# Side-chain swaps in an antibody Fv directed at a GspE N-terminal domain

The site on this target, a type II secretion system protein GspE N-terminal domain-containing protein from Cyanophyceae, poses a mixed chemical problem. Exposed aliphatic side chains lie among glutamines and residues of both charges, so a binder must cover nonpolar surface while finding partners for the polar groups it buries. All structures and effects described here are computed, and none rests on a binding measurement.

Target sequence: MQLGQILLQKKWISSEQLEEVIQLQISQKNRLGELLLQKGLIVNNQLEAALKEQYWRKNGFWVID

Starting Fv: VH: QVQLVQSGAEVKKPGSSVKVSCKASGGTLRRFLISWVRQAPGQGLEWMGWINPLDDATNYAQKFQGRVIITADESSNTAYMELNSLKSEDTAVYYCAKSKVVQDDDDPDDYVYYIDIWGQGTMVTVSS VL: DIVLTQTPLSLPVSLGDQASISCRSSQSNPIYRRLSDFHWYLQKPGQSPKLLIYKVSNRFSGVPDRFSGSGSGTDFTLKISRVEAEDLGVYFCSQTGSDGRLTFGAGTKLELK

The predicted pose of the binder on its target:
Amino acid sequence: MQLGQILLQKKWISSEQLEEVIQLQISQKNRLGELLLQKGLIVNNQLEAALKEQYWRKNGFWVID
Amino acid sequence: QVQLVQSGAEVKKPGSSVKVSCKASGGTLRRFLISWVRQAPGQGLEWMGWINPLDDATNYAQKFQGRVIITADESSNTAYMELNSLKSEDTAVYYCAKSKVVQDDDDPDDYVYYIDIWGQGTMVTVSS
Amino acid sequence: DIVLTQTPLSLPVSLGDQASISCRSSQSNPIYRRLSDFHWYLQKPGQSPKLLIYKVSNRFSGVPDRFSGSGSGTDFTLKISRVEAEDLGVYFCSQTGSDGRLTFGAGTKLELK
Repeated sequence: MQLGQILLQKKWISSEQLEEVIQLQISQKNRLGELLLQKGLIVNNQLEAALKEQYWRKNGFWVID
Repeated sequence: QVQLVQSGAEVKKPGSSVKVSCKASGGTLRRFLISWVRQAPGQGLEWMGWINPLDDATNYAQKFQGRVIITADESSNTAYMELNSLKSEDTAVYYCAKSKVVQDDDDPDDYVYYIDIWGQGTMVTVSS
Repeated sequence: DIVLTQTPLSLPVSLGDQASISCRSSQSNPIYRRLSDFHWYLQKPGQSPKLLIYKVSNRFSGVPDRFSGSGSGTDFTLKISRVEAEDLGVYFCSQTGSDGRLTFGAGTKLELK
């Protein structure tokens, strides 16, 4: 499950916000997490939790919300 | 369903400029990466550049750098392409096109874009 | 700059034939190569181009299953299992570079013998 999808599932961002930030990546060449922080859409603790969950899902671990 | 409707055909003299419009309907221009692509008669497709209306950033093909200006006007939901210092070699059909931008399936910190909707094209003829 | 080399430039066929169109990318560096950046467009006579295949092998909505795309590394192929009259036109491959710029191949004209 990708970082953006994890953030949507947690309801920390809307699909509209995610689409806007992904479109900005083509212009600014920043990583998705960096742009989300810069736009104030998430905070560091949220990003760390979502990246940790992404690591767990990628490696086949069970994930709690 | 997004549609792109372009301005009508133009006949221009060498050394002049042309500005082609591209009006979006069925969606908000701000949400589209807009590319311009041209096709000389009997030739292939040539990408000219894009604009990202979210931040007005542009990216131009090196061949057109300094001659092309791509803009977007959110209030009219219209994108524009202006090509300056026209030459006979600029005789072509000019397309505006909408790109879809999505997160890459294998790298969530990267993006993928491809053109999914094309305008009808605008013939620009440059002759003396 | 990326160069996409399409072969053949002209492909005469009979209806019902199989057709195969190749596109080779000059981008040989695996760090900058992504399969996701590679797409096919069809331009029928008198029409605007239309998206046919995106991300190497995904058929766009409404594209018949007789069209298939494949590829790896720098070599990409579009196949038509059984050519129909509506398939005639010019096929363009495209690739997005790491700099966000788009490149098209020169086109392959699929035409009747």

Binder residues carry the prefix H: (heavy chain) or L: (light chain), and unprefixed residues belong to the target. Numbering runs sequentially along each chain rather than by an antibody scheme. Each mutant is built on and compared with the parent, the best design so far, and its swaps are carried forward only if it improves on that parent.

## CDR-H2, CDR-H3 and CDR-L3 around the target's central helix

The first mutant is H:D55G + H:P108L. In CDR-H2, H:Asp55 rests against Leu24 and hydrogen-bonds to Ser27, while H:Pro108 in CDR-H3 only grazes Gln2, Leu3, Leu32 and Gln54. Taken together, the swaps appear to disfavor binding in the model, which yields no reliable complex. Glycine removes a hydrogen-bonding side chain and leucine may loosen the loop, but the two effects cannot be separated.

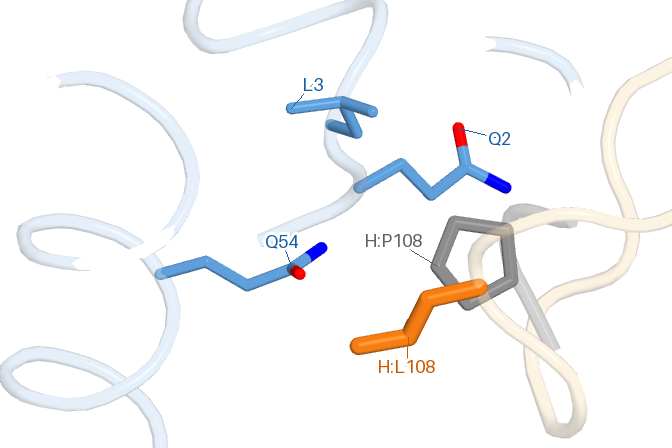
H:P108L near target Gln2, Leu3 and Gln54, with the old side chain gray, the new one orange and target residues blue. These views use one predicted model apiece and draw its polar contacts as dashes; only those that persist from model to model count as bonds in the text.

L:G100D adds a side chain in CDR-L3, where the glycine makes only glancing contact with Lys29. The variant is predicted to bind far more tightly and becomes the parent. L:Asp100 forms a salt bridge with Lys29 and lies against Ile26. H:Val101 also reaches Ile26, although H:Gln103 and H:Asp104 lose contacts with Gln2. Pairing a carboxylate with the lysine probably accounts for much of the gain.

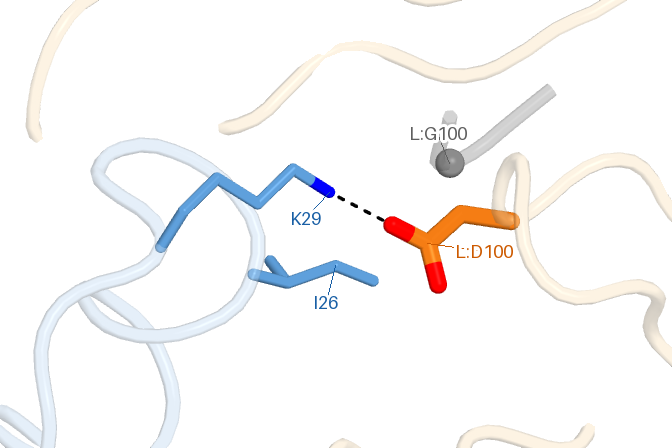
L:G100D with target Ile26 and Lys29.

H:L33G + H:D109W alters a CDR-H1 leucine that covers Ile26 and a CDR-H3 aspartate that pairs with Arg31 and hydrogen-bonds to the Leu32 backbone. Predicted binding is greatly diminished, and the Fv finds no dependable placement. Lost nonpolar cover or a bulky ring in place of the carboxylate could each be responsible.

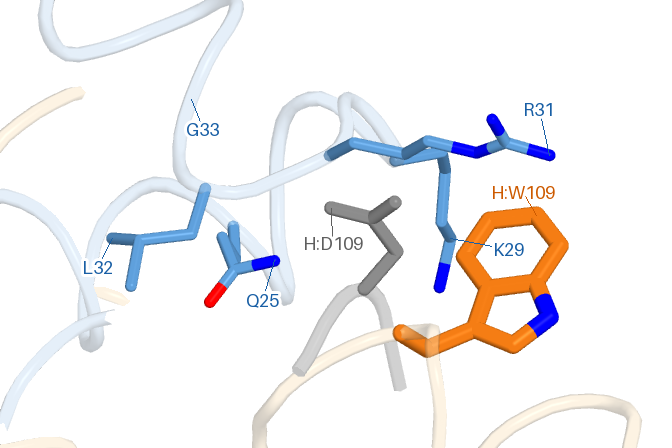
H:D109W beside target Gln25, Arg31, Leu32 and Gly33.

## The Ile26 patch and the Glu20–Ser27 helix face

In H:R30K + H:Y113G, the CDR-H1 arginine being replaced forms a salt bridge with Glu20 and a main-chain hydrogen bond to Gln23, and the CDR-H3 tyrosine lies against Ile26. With these swaps, predicted binding goes down sharply, and the docking becomes uncertain. Lysine keeps the charge whereas glycine deletes an entire ring, so H:Y113G is the likelier cause, though it is not tested alone.

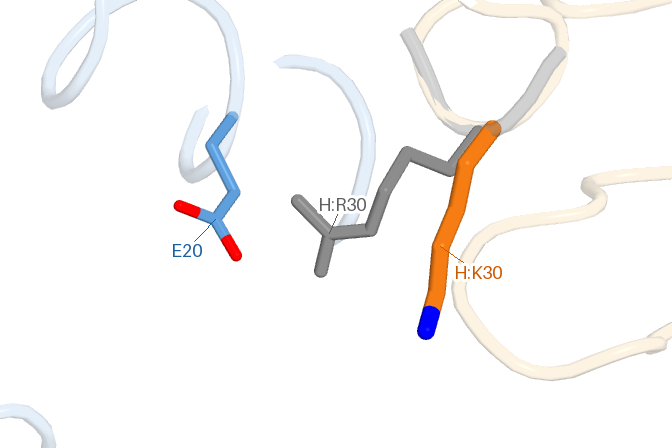
H:R30K with target Glu20.

H:Y113W enlarges that same ring beside Ile26. Taken on its own, it appears binding-neutral in the model and is not adopted. The tryptophan still contacts Ile26. H:Val101 loses its hold there, while other CDR-H3 residues gain contacts with Gln2 and Gln25. Either aromatic side chain seems able to cover the isoleucine.

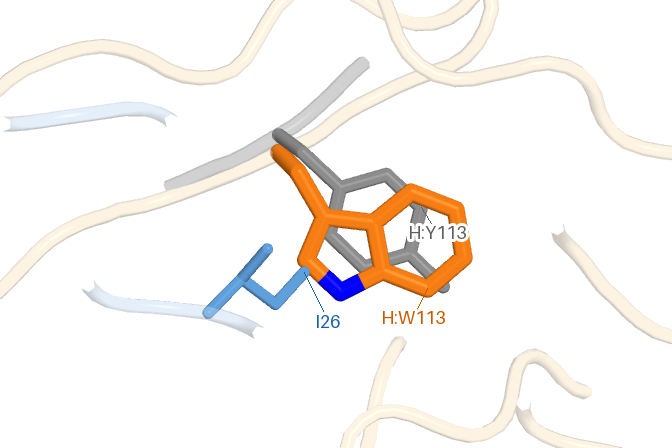
H:Y113W with target Ile26.

H:L54H replaces the CDR-H2 leucine that lies across Glu20, Gln23 and Leu24. The variant is predicted to bind far less tightly than the parent, and no well-defined complex emerges. A flat, polar imidazole probably fits poorly on a surface formed by Leu24 and the methylene groups of its neighbors.

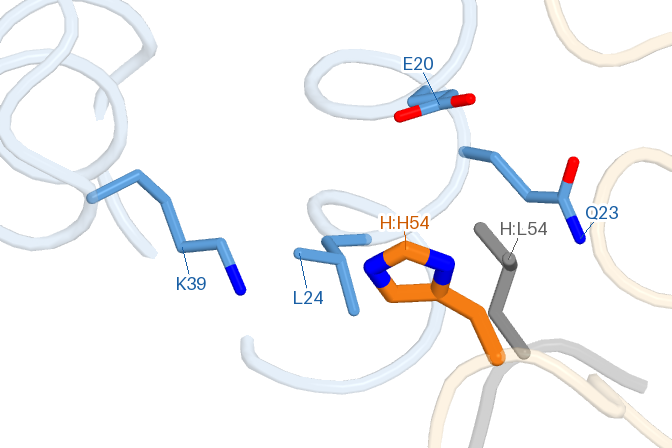
H:L54H with target Glu20, Gln23 and Leu24.

H:N52H + H:L54S changes that leucine along with H:Asn52, which hydrogen-bonds to Ser27 and to both the side chain and backbone of Gln23. Predicted binding is strongly diminished, again without a trustworthy structure. Serine would leave the Leu24 surface uncovered, and histidine is unlikely to reproduce the amide's bonding geometry. Neither swap is isolated, but the result agrees with a preference for a nonpolar residue at H:54.

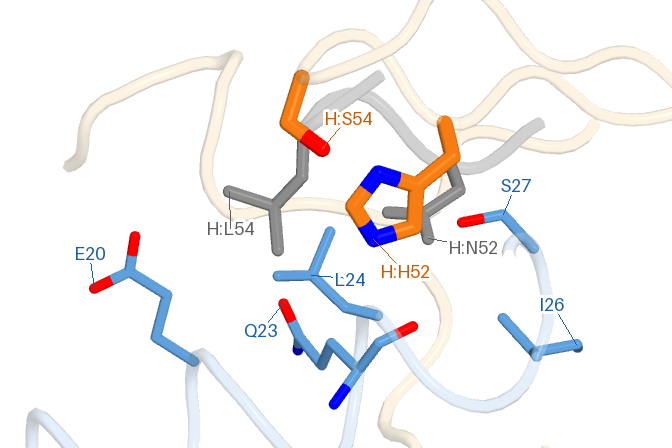
H:N52H + H:L54S with target Glu20, Gln23, Leu24, Ile26 and Ser27.

H:D55S shortens and neutralizes the aspartate that hydrogen-bonds to Ser27. With this single swap, predicted binding falls steeply. The serine retains a hydrogen bond to Ser27, so the contacts do not explain the loss. The carboxylate may matter for electrostatics or for the shape of CDR-H2.

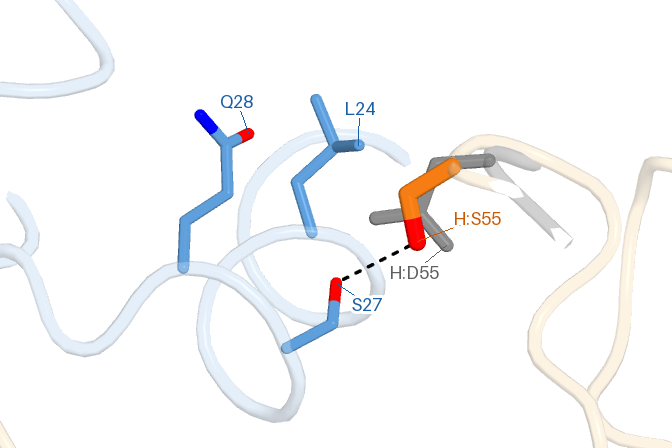
H:D55S with target Leu24, Ser27 and Gln28.

## Loops facing Gln25, Ile26 and Lys29

H:D106E + H:D107Y + H:Y111M changes three CDR-H3 residues. Both aspartates brush Gln2, and H:Asp106 also brushes Lys58. H:Tyr111 lies over Gln25 and Ile26 and hydrogen-bonds to Lys29. As a set, the swaps appear to disfavor binding in the model. H:Glu106 and H:Tyr107 make no lasting target contact, and H:Met111 spreads onto Ile22 but gives up the Lys29 bond. H:Asp105 also loses its bond to Gln2, and L:Asp100 its contact with Ile26. The cost may be spread across these changes.

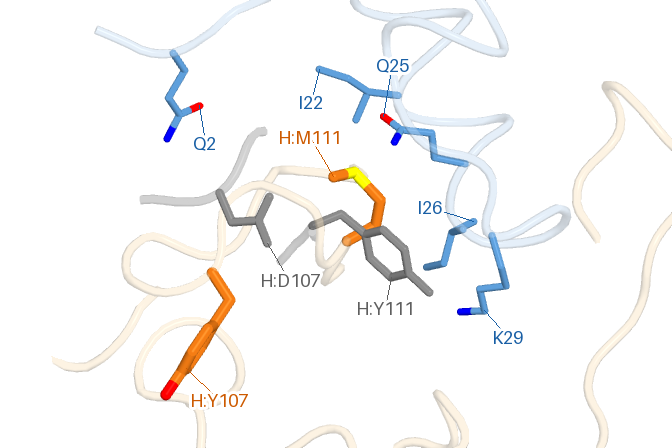
H:Y111M and H:D107Y with target Gln2, Ile22, Gln25, Ile26 and Lys29.

H:V102T + H:D105N + H:Y111M combines the same tyrosine swap with changes to a valine that skims Ile22 and an aspartate whose main chain bonds to Gln2. This variant is predicted to bind less tightly than the parent. H:Thr102 and H:Asn105 preserve the old contacts, and H:Met111 behaves as before. H:Asp109 gains a bond to Gln25, while H:Arg30 loses its salt bridge with Glu20. The shared methionine is a suspect, but both mutants also remove negative charge from the loop.

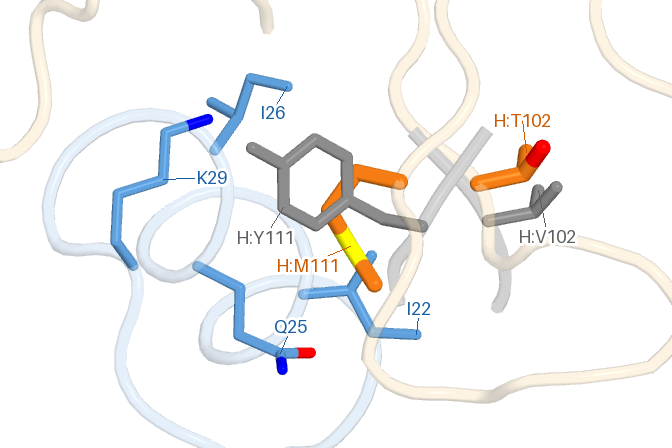
H:Y111M and H:V102T with target Ile22, Gln25, Ile26 and Lys29.

H:L33Y puts an aromatic ring in place of the leucine that covers Ile26. Predicted binding is greatly diminished, and the model cannot settle on a bound arrangement. Tyrosine is probably too bulky here. Together with the earlier glycine mutant, this suggests that H:33 needs a nonpolar side chain of moderate size.

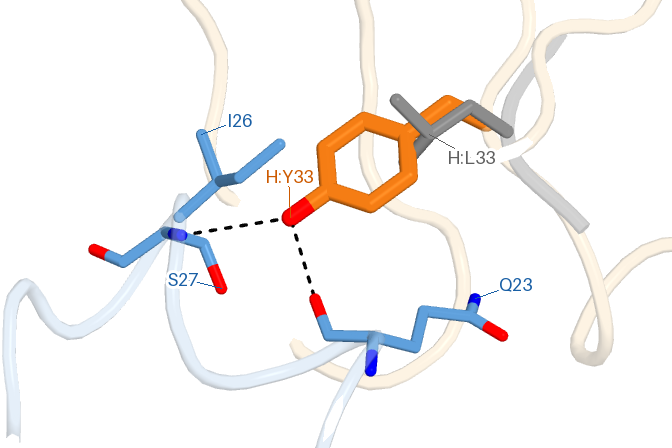
H:L33Y with target Gln23, Ile26 and Ser27.

L:F38L + L:S98D + L:D100N alters two light-chain residues with no consistent target contact, plus the aspartate that touches Ile26 and pairs with Lys29. With these swaps, predicted binding goes down. L:Asn100 stays against Ile26 and bonds to its backbone, but the salt bridge is gone. L:Asp98 only grazes Lys29, and L:Leu38 remains away from the target. H:Tyr111 also loses its Lys29 bond and H:Val101 its contacts with Gln23 and Ile26, despite new CDR-H3 bonds to Gln2 and Gln25. Moving the charge apparently fails to replace the direct ion pair, although the swaps are not separated.

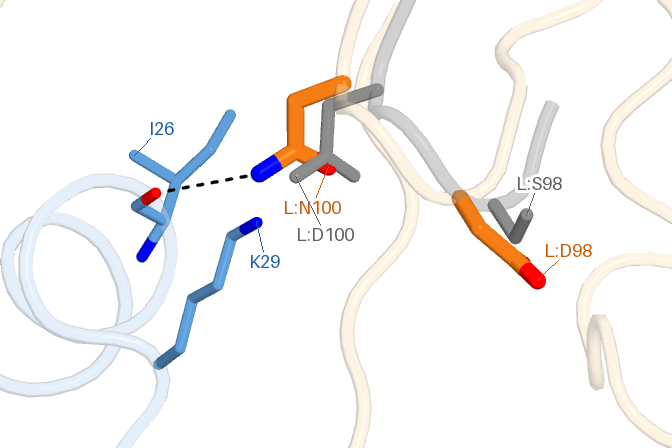
L:D100N and L:S98D with target Ile26 and Lys29.

H:Y111N replaces the tyrosine that contacts Gln25, Ile26 and Lys29 with a small amide. Taken alone, it appears binding-neutral in the model, and the parent is retained. H:Asn111 gives up Ile26 and Lys29 but hydrogen-bonds to Gln25, as H:Asp109 now does too. These bonds may offset the losses, so neither the ring nor its Lys29 bond seems essential.

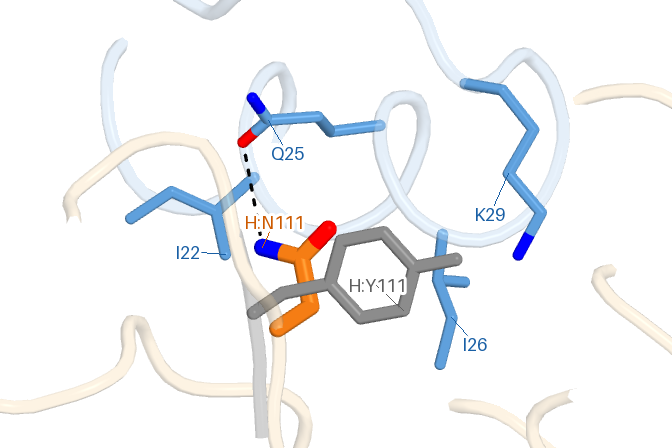
H:Y111N with target Ile22, Gln25, Ile26 and Lys29.

## CDR-H3 at the target's N-terminus and Arg31

H:Q103E + H:D107E changes a glutamine that lies against Ile22 and an aspartate at the fringe of Gln2. The variant is predicted to bind more tightly and becomes the parent. H:Glu103 hydrogen-bonds to the backbone of Gly4 and Gln5 and nestles among Gly4, Ile22 and Leu32. The main chains of H:Glu107 and H:Asp104 bond to Gln2, and that of H:Asp109 to Gln25, while H:Pro108 loses contact with Gln2. Gly4 and Gln5 lie at the start of a helix, where free backbone NH groups suit a carboxylate. Such capping is a plausible source of the gain, though neither swap is tested alone.

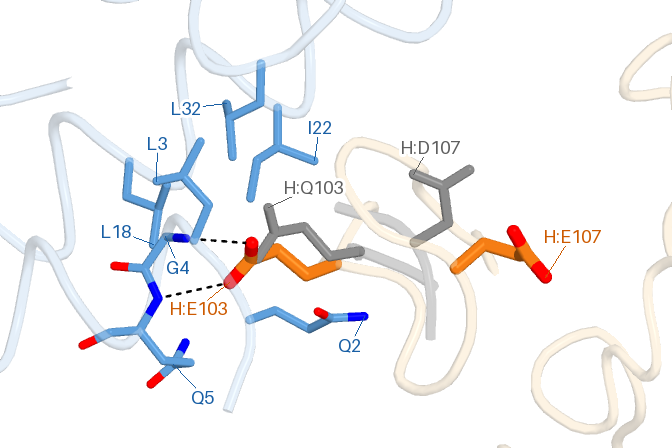
H:Q103E + H:D107E with target Gln2, Gly4, Gln5, Ile22 and Leu32.

H:R31K + H:D109E + H:Y113W makes three conservative swaps. In this parent, H:Arg31 pairs with Glu19, H:Asp109 touches Arg31 and bonds to Gln25 through its main chain, and H:Tyr113 covers Ile26. Predicted binding is enhanced, and all three are kept. H:Glu109 retains the Gln25 bond, forms a salt bridge with Arg31, bonds to the backbone of Leu32 and Gly33, and reaches Leu3 and Leu51. H:Trp113 stays on Ile26, whereas H:Lys31 loses the ion pair and merely skims Glu16 and Gln23. The bonds from H:Asp105 to Gln2 and from H:Tyr111 to Lys29 also disappear. Since H:Y113W was neutral earlier, the longer reach of the glutamate is the likeliest explanation, although it is not isolated.

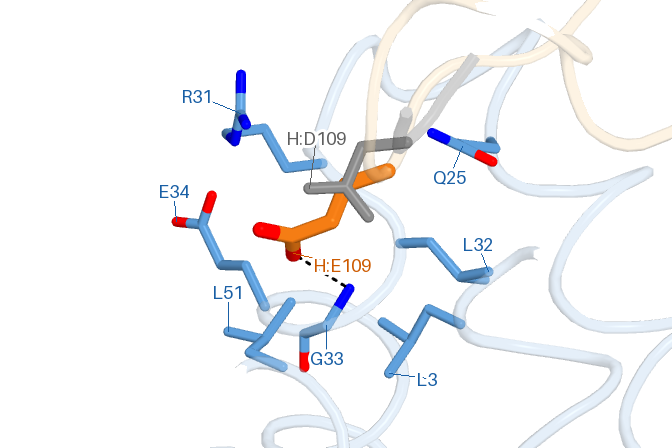
H:D109E with target Leu3, Gln25, Arg31, Leu32, Gly33 and Leu51.

## The resulting interface

The best design carries L:G100D + H:R31K + H:Q103E + H:D107E + H:D109E + H:Y113W. Its complex is modelled with confidence, and it is predicted to bind far better than the starting Fv.

Final Fv: VH: QVQLVQSGAEVKKPGSSVKVSCKASGGTLRKFLISWVRQAPGQGLEWMGWINPLDDATNYAQKFQGRVIITADESSNTAYMELNSLKSEDTAVYYCAKSKVVEDDDEPEDYVWYIDIWGQGTMVTVSS VL: DIVLTQTPLSLPVSLGDQASISCRSSQSNPIYRRLSDFHWYLQKPGQSPKLLIYKVSNRFSGVPDRFSGSGSGTDFTLKISRVEAEDLGVYFCSQTGSDDRLTFGAGTKLELK

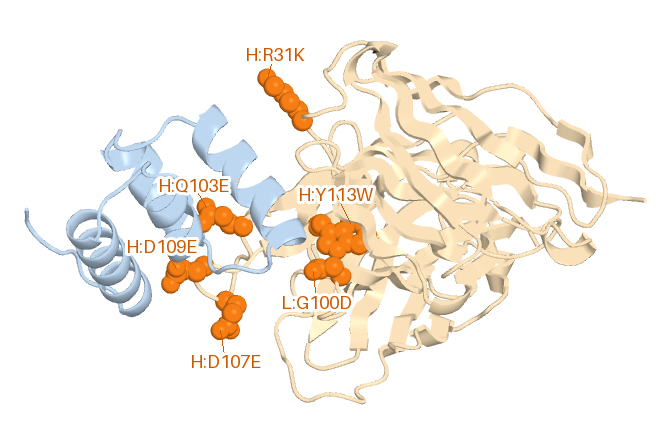
The final complex, with the target pale blue, the binder pale orange and side chains that differ from the start as orange spheres.

The predictions favor a nonpolar cover over Ile26, formed by H:Leu33, H:Trp50, H:Val101 and either tyrosine or tryptophan at H:113. Along the same helix, they favor leucine at H:54 against Leu24, with H:Asn52 bonding to Gln23 and Ser27 and H:Asp55 to Ser27. Around this core they favor precisely placed carboxylates: aspartate at L:100 for Lys29, the gain most clearly tied to one swap, and probably glutamates at H:103 for the Gly4–Gln5 backbone and at H:109 for Arg31 and the Gly33 backbone. H:111 accepts tyrosine or asparagine.

The predictions argue against tyrosine at H:33, histidine at H:54 and serine at H:55. With less certainty, because the swaps came in combination, they also disfavor glycine in place of the side chains covering Ile26, replacement of H:Asn52, methionine at H:111, a bulky ring at H:109 and loss of the charge at L:100.